# Designing a nanobody against an Mrr domain protein

The target is a restriction endonuclease type IV Mrr domain-containing protein.

Target sequence: MTGYEFEHFLKTLFGKMGYRVEHTKLSGDQGADLIISKLGEKIVVQAKRQSAKINNKAIQQAVAAVKHYGADRGMVVTNSQFTRSAVELANSNNIELLNRSELQKLIGKYF

Starting nanobody, numbered sequentially along its chain: QVQLVESGGGLVQPGGSLRLSCVASGFIDDDVVVNWFRQAPGKEREFVAGVLLVLDITYYADSVKGRFTVSRDDAKNTVYLQMNSLKPEDTGVYYCKRHLLSDDSYLWGQGTQVTVSS

Backbone model:
Amino acid sequence: MTGYEFEHFLKTLFGKMGYRVEHTKLSGDQGADLIISKLGEKIVVQAKRQSAKINNKAIQQAVAAVKHYGADRGMVVTNSQFTRSAVELANSNNIELLNRSELQKLIGKYF
Amino acid sequence: QVQLVESGGGLVQPGGSLRLSCVASGFIDDDVVVNWFRQAPGKEREFVAGVLLVLDITYYADSVKGRFTVSRDDAKNTVYLQMNSLKPEDTGVYYCKRHLLSDDSYLWGQGTQVTVSS
Repeated sequence: MTGYEFEHFLKTLFGKMGYRVEHTKLSGDQGADLIISKLGEKIVVQAKRQSAKINNKAIQQAVAAVKHYGADRGMVVTNSQFTRSAVELANSNNIELLNRSELQKLIGKYF
Repeated sequence: QVQLVESGGGLVQPGGSLRLSCVASGFIDDDVVVNWFRQAPGKEREFVAGVLLVLDITYYADSVKGRFTVSRDDAKNTVYLQMNSLKPEDTGVYYCKRHLLSDDSYLWGQGTQVTVSS
């Protein structure tokens, strides 16, 4: 699966969850792949498809994307897992994390 | 035009195994979710297991975890449901549902009967 196919899946998923979904102009542009909104809240989304755990670097990129796009918060979504340090950094910076397990639950619910 | 055909159902004793197949005719790209559902007489169709093909993410209902396994053979455009340690409560018609992510459309197969009876 290419990164663009993962983003397309996420666009479909978030749409089914009731979000309005926009792609950024370039994949990973300024640390965000998608911008989603619902009930007046704007969220930047970074999609990470990889086998290795997602580390602090991805969280730092998401924090920067929140500022760049003027969003209310950020989200990092992966088909893998997050390191403990990534989880801690995300919690302190209002970044929501969706790992493989959370994706499995959402797919079962909305597809 | 894509069509789905389930096969592999049958009569089996409790504790037995069956492997169901969901074969898609025609061209399929990787932008697909394939879910298995089952329906017992007089009951609503319920989710059993599935796979998001492009990420190779499988997922299962609690009632079948550890007993059922989803797998695929992309060369044959086929998704399998391996059912082990079958119980009478697994009895029903099993359906596959294919969800195309590109246009958010989906198709149901015709179903295959699974009967678990001593």

All structures and binding outcomes here are computed predictions, not measurements.

## Variant 1

Do the binder changes V33T, L55K and I57Y affect binding? The starting design has no reliable pose from which to read contacts.

They seem to: predicted binding weakens. The variant cannot be placed reliably either, so contacts offer no explanation. The starting design stays.

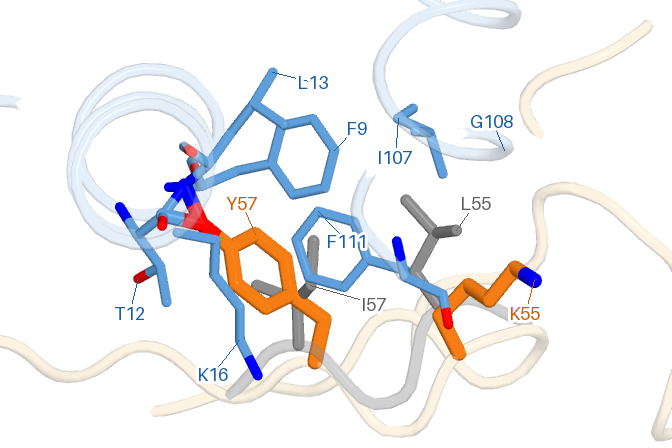
I57Y and L55K near target F9, I107 and F111, with the old binder laid onto the new pose, old side chains gray, new ones orange and target residues blue. The close-ups each come from a single predicted structure, whose polar contacts are dashed; some don't hold up in repeat predictions, and the text doesn't count them.

## Variant 2

Would D31N and I57R, at positions with no known contacts, make the binder better?

Probably not; the prediction looks worse. The binding mode remains uncertain, as does the cause, and both changes are dropped.

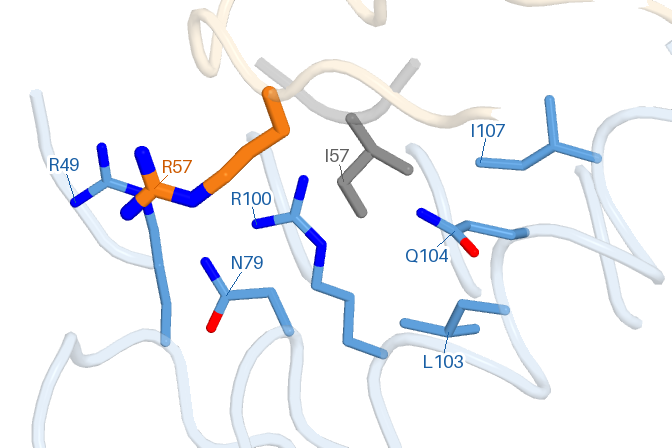
I57R with target R49, N79, R100 and Q104.

## Variant 3

What do D31N and L55F, again without known contacts, do to complex formation?

They are predicted to leave it about the same. There is still no trustworthy pose, and neither is kept.

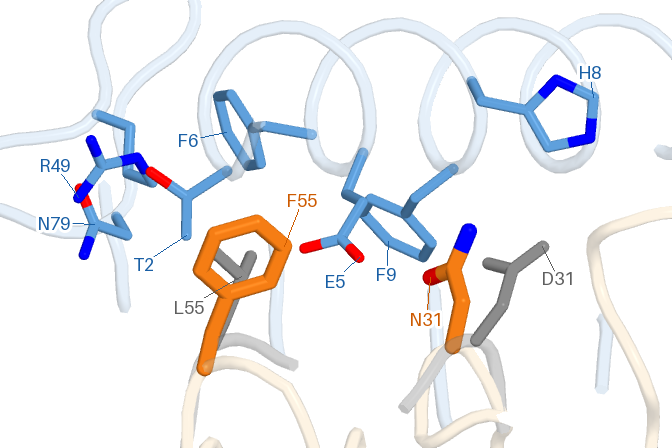
L55F and D31N with target E5, F6, R49 and N79.

## Variant 4

Do V33I in CDR1 and H99F in CDR3 affect binding? Neither old residue has an established partner.

They seem to: predicted binding improves, and a credible pose appears. I33 rests against target F9 and F111, while F99 meets target T12, K16 and F111. The more hydrophobic side chains probably suit this aromatic patch, though their contributions cannot be separated. This becomes the best design so far.

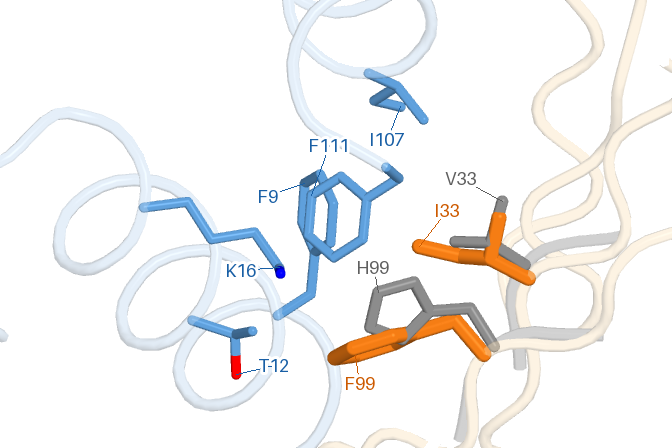
H99F and V33I with target F9, T12, K16 and F111.

## Variant 5

Would I57M make the binder better? This CDR2 isoleucine lies against target R100.

Probably, yes: modelled binding improves, and the change is kept. M57 retains target R100 and also reaches N79 and Q104. Longer and unbranched, methionine may fit more easily along these polar side chains.

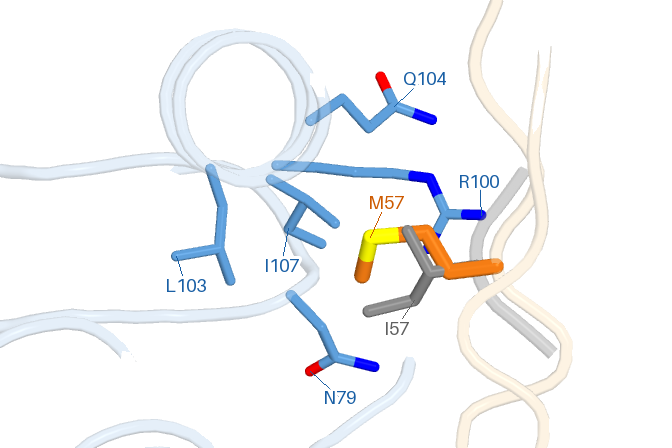
I57M with target N79, R100 and Q104.

## Variant 6

How does S102A affect complex formation? The CDR3 serine only grazes target H8.

Essentially no effect is predicted. Alanine grazes the same histidine, suggesting that the hydroxyl contributes little. S102 stays.

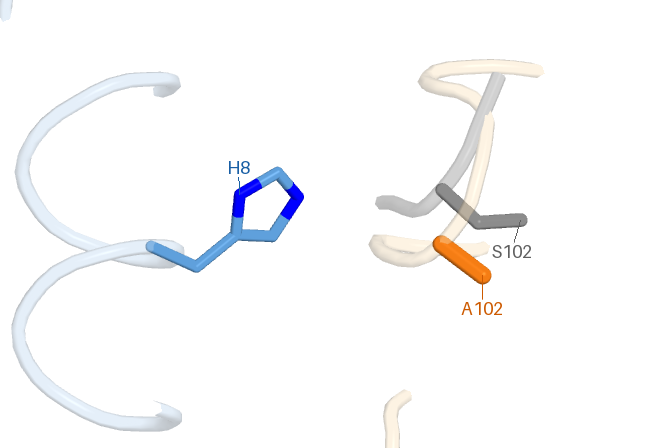
S102A with target H8.

## Variant 7

Does Y59L alter binding? The CDR2 tyrosine covers target Q104, I107 and G108.

It seems to: predicted binding weakens sharply, and the pose becomes unreliable. Glycine leaves a flat spot on the target helix, which a broad ring probably covers better than leucine can. Y59 stays.

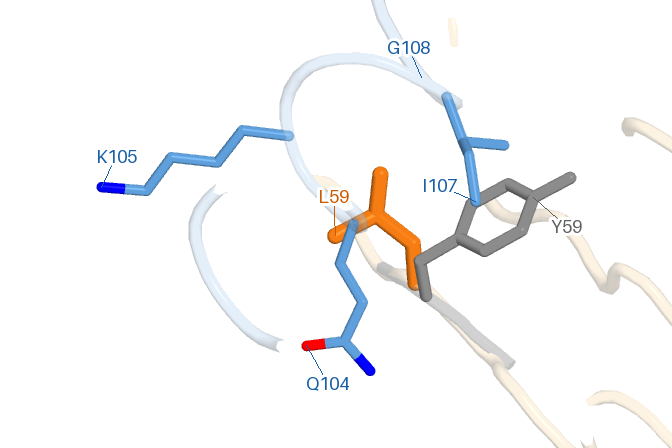
Y59L with target Q104, I107 and G108.

## Variant 8

Would D30S and D31L in CDR1 improve the binder? D30 has no lasting contact, and D31 sits near target E5, which is also negative.

Probably, yes: predicted binding is stronger. L31 leans on target E5, and S30 just brushes it. The pair plausibly relieves charge repulsion while adding packing against the glutamate's carbon chain. Both are carried forward.

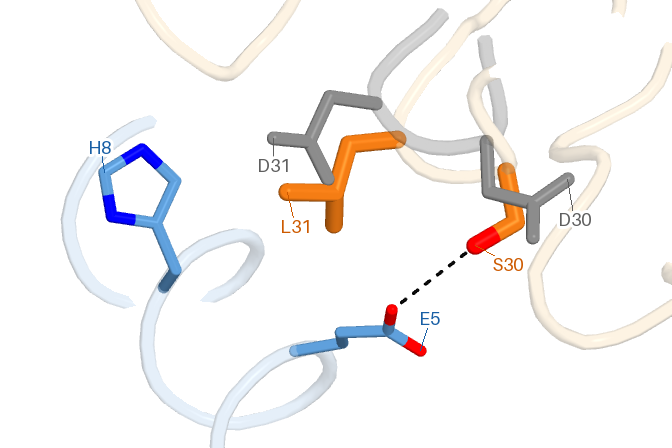
D31L and D30S with target E5 and H8.

## Variant 9

What do D29S, V34M and V54M do to complex formation? In CDR1, D29 and V34 lack steady partners. In CDR2, V54 touches target E5 and makes a backbone hydrogen bond to target R49.

Complex formation is predicted to be favoured, and all three are kept. M54 preserves those contacts and extends to target F9, while S29 and M34 stay out of steady contact. Added hydrophobic packing is a plausible reason, but reduced negative charge or altered loop support could also contribute.

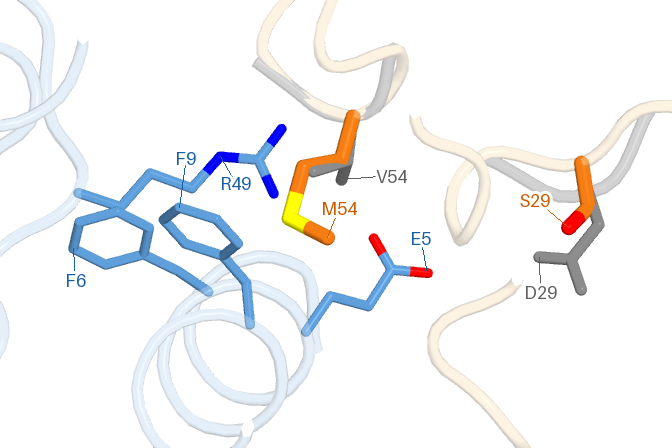
V54M and D29S with target E5, F6, F9 and R49.

## Variant 10

Do T58H and S102H affect binding? T58 in CDR2 makes a backbone hydrogen bond to target Q104, and S102 skims target H8.

They seem to: predicted binding weakens. Both contacts persist, and binder M57 even regains contact with target N79, so the contacts do not explain the decline. Neither change is kept.

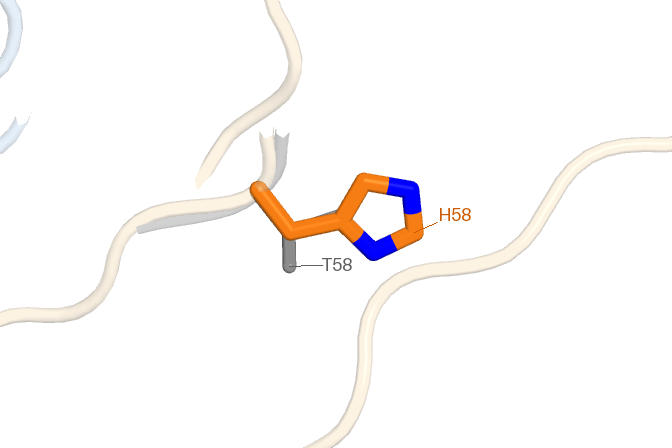
T58H, with no target residue near enough to draw.

## Variant 11

Would M54F and S102T make the binder better? M54 touches target E5 and F9 and has a backbone hydrogen bond to R49, while S102 grazes target H8.

Probably not; the prediction looks unchanged. F54 keeps those contacts and adds packing against target F6 and R49, and T102 still grazes the histidine. Methionine may already fill this space adequately. The best design so far stands.

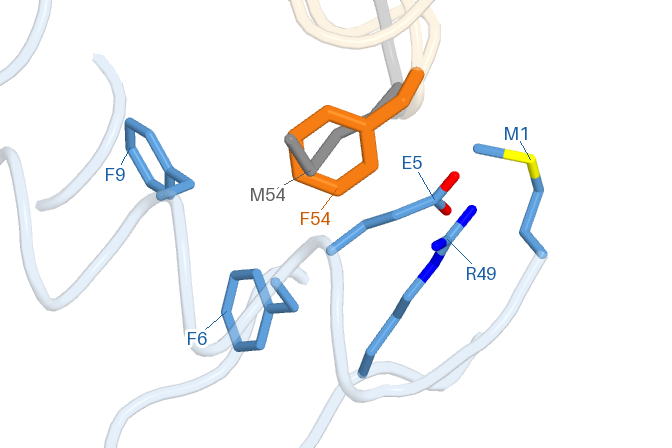
M54F with target E5, F6, F9 and R49.

## Variant 12

How does L55F alone affect complex formation? This CDR2 leucine nestles among target F6, R49 and N79.

Complex formation is predicted to be strongly disfavoured. F55 keeps target F6 and R49 but loses N79, suggesting that the rigid ring fits poorly. Variant 3 included this change without an apparent penalty, perhaps because there was no settled interface to disturb. L55 stays.

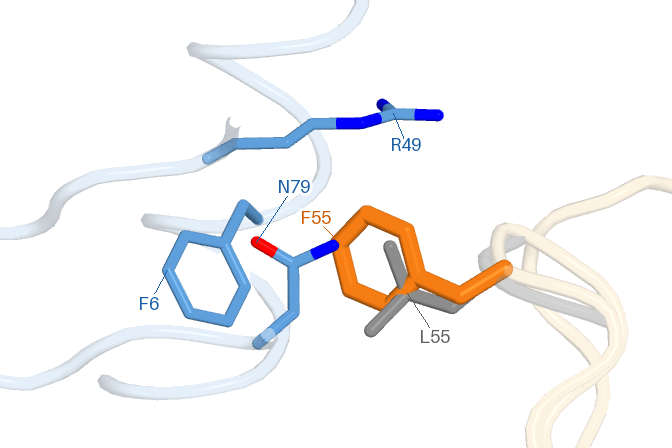
L55F with target F6, R49 and N79.

## Variant 13

Do L52T and F99L affect binding? L52 in CDR2 contacts target F9 and I107, and F99 contacts target T12, K16 and F111.

They seem to: predicted binding weakens greatly, and no dependable pose remains. Both side chains shrink and one becomes polar, which probably leaves the hydrophobic centre poorly filled. Either could be responsible, and both are dropped.

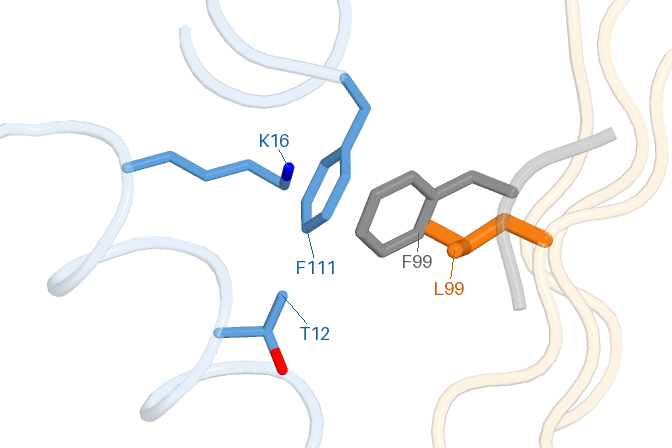
F99L with target T12, K16 and F111.

## Variant 14

Would L52T, L101H and S102L improve the binder? L52 touches target F9 and I107. L101 in CDR3 lies against target F9, T12 and F111 and has a backbone hydrogen bond to target H8, which binder S102 grazes.

Probably not; the prediction looks far worse, and the binder loses its defined placement. Putting polar side chains against target F9 is a likely cause, though no change is isolated. None is kept.

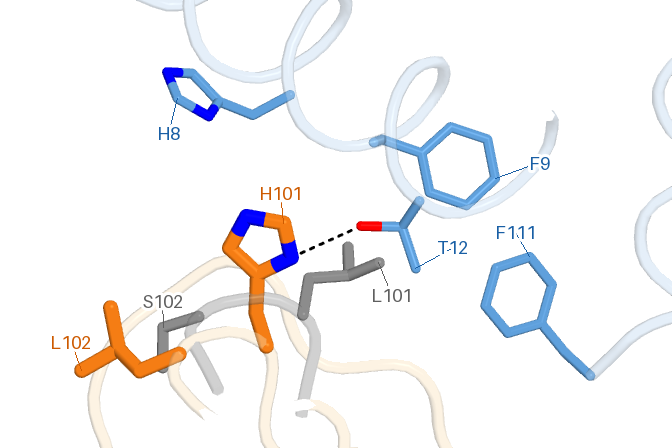
L101H and S102L with target H8, F9, T12 and F111.

## Variant 15

What do Y59Q and L101Y do to complex formation? Y59 covers target Q104, I107 and G108, while L101 engages target H8, F9, T12 and F111.

It is predicted to be heavily disfavoured. Q59 retains only target Q104. Y101 lies against target H8, F9 and T12, loses F111, and moves its backbone hydrogen bond from H8 to T12. Binder M54 trades target F9 for F6, and binder M57 picks up target N79 and L103. The interface appears to shift, probably at the cost of hydrophobic coverage. Both changes are dropped.

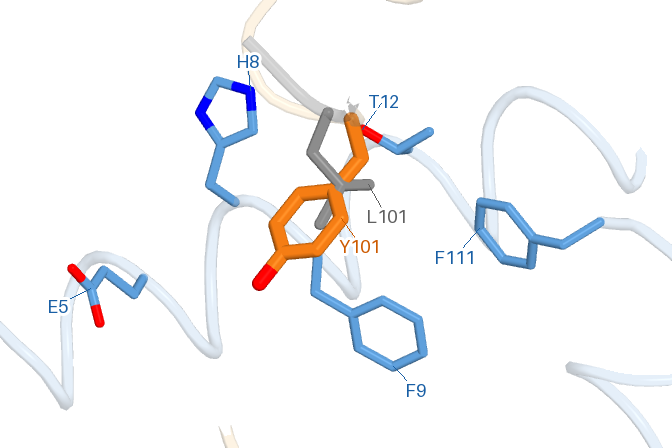
L101Y with target H8, F9, T12 and F111.

## Variant 16

Do L52V, Y59F and S102A affect binding? L52 meets target F9 and I107, Y59 covers target Q104, I107 and G108, and S102 skims target H8.

They seem to: predicted binding falls steeply. The new residues keep the same partners, but binder I33 loses a contact with target I107, and binder L55 loses target N79. Since S102A alone looks neutral, the shorter valine, the missing tyrosine hydroxyl or both may loosen the fit. None is kept.

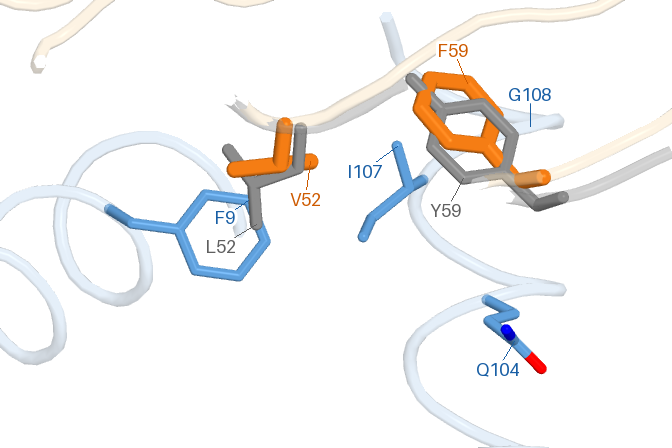
Y59F and L52V with target F9, Q104, I107 and G108.

## Variant 17

Would L53I in CDR2 and L100D in CDR3 make the binder better? Neither leucine touches the target consistently.

Probably, yes: computed binding improves, and both are kept. Neither new residue has a steady partner, so contacts do not explain the gain. An effect on loop shape is possible.

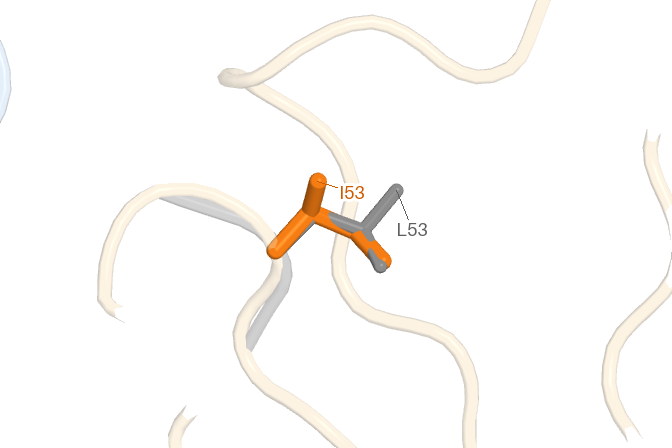
L53I, with no target residue within drawing range.

## Variant 18

How do D56Y and T58I in CDR2 affect complex formation? D56 lightly touches target R100, and T58 has a backbone hydrogen bond to target Q104.

It is predicted to be strongly disfavoured. Y56 gains a backbone hydrogen bond to target R100, I58 keeps the one to target Q104, and binder M57 reaches target L103. However, binder S30 loses a hydrogen bond to target E5, and binder L55 loses target N79. The bulkier residues may displace the binder. Neither is kept.

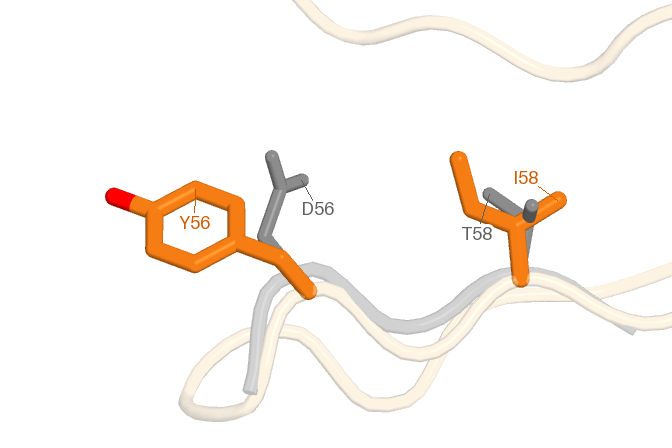
T58I and D56Y, with no target residue close enough to show.

## What does this target want from a binder?

The best design overall is variant 17, predicted to bind far better than the start, with a confidently modelled interface. It carries D29S, D30S, D31L, V33I, V34M, L53I, V54M, I57M, H99F and L100D.

Final sequence: QVQLVESGGGLVQPGGSLRLSCVASGFISSLVIMNWFRQAPGKEREFVAGVLIMLDMTYYADSVKGRFTVSRDDAKNTVYLQMNSLKPEDTGVYYCKRFDLSDDSYLWGQGTQVTVSS

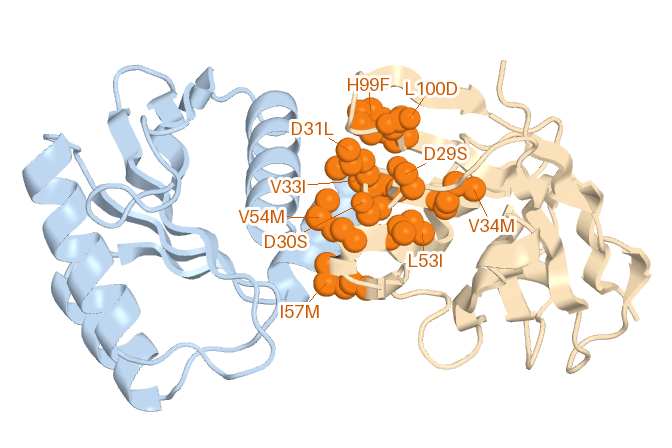
The final complex, with the target pale blue, the binder pale orange and side chains that differ from the start as orange spheres.

The predictions favour hydrophobic coverage of target F9, I107 and F111, supplied by binder I33, L52, F99 and L101. They favour tyrosine at binder position 59, lying over target Q104, I107 and G108. Nearby, binder framework residue F47 also meets target G108, and binder N35 hydrogen-bonds to the backbone of target F111.

Around this centre, they favour flexible methionines at binder positions 54 and 57, with phenylalanine apparently tolerated at 54, and leucine at 55. Near target E5 they favour uncharged residues, such as binder S30 and L31. Backbone hydrogen bonds link binder M54, T58 and L101 to target R49, Q104 and H8, respectively. Binder position 102 tolerates small side chains.

The predictions argue against negative charge beside target E5, phenylalanine at binder position 55 and leucine at 59. They also disfavour combinations that shrink binder 52 or 99, put polar rings at 101, or add bulk at 56 and 58. Extra contacts alone do not ensure better predicted binding, especially when established ones are lost.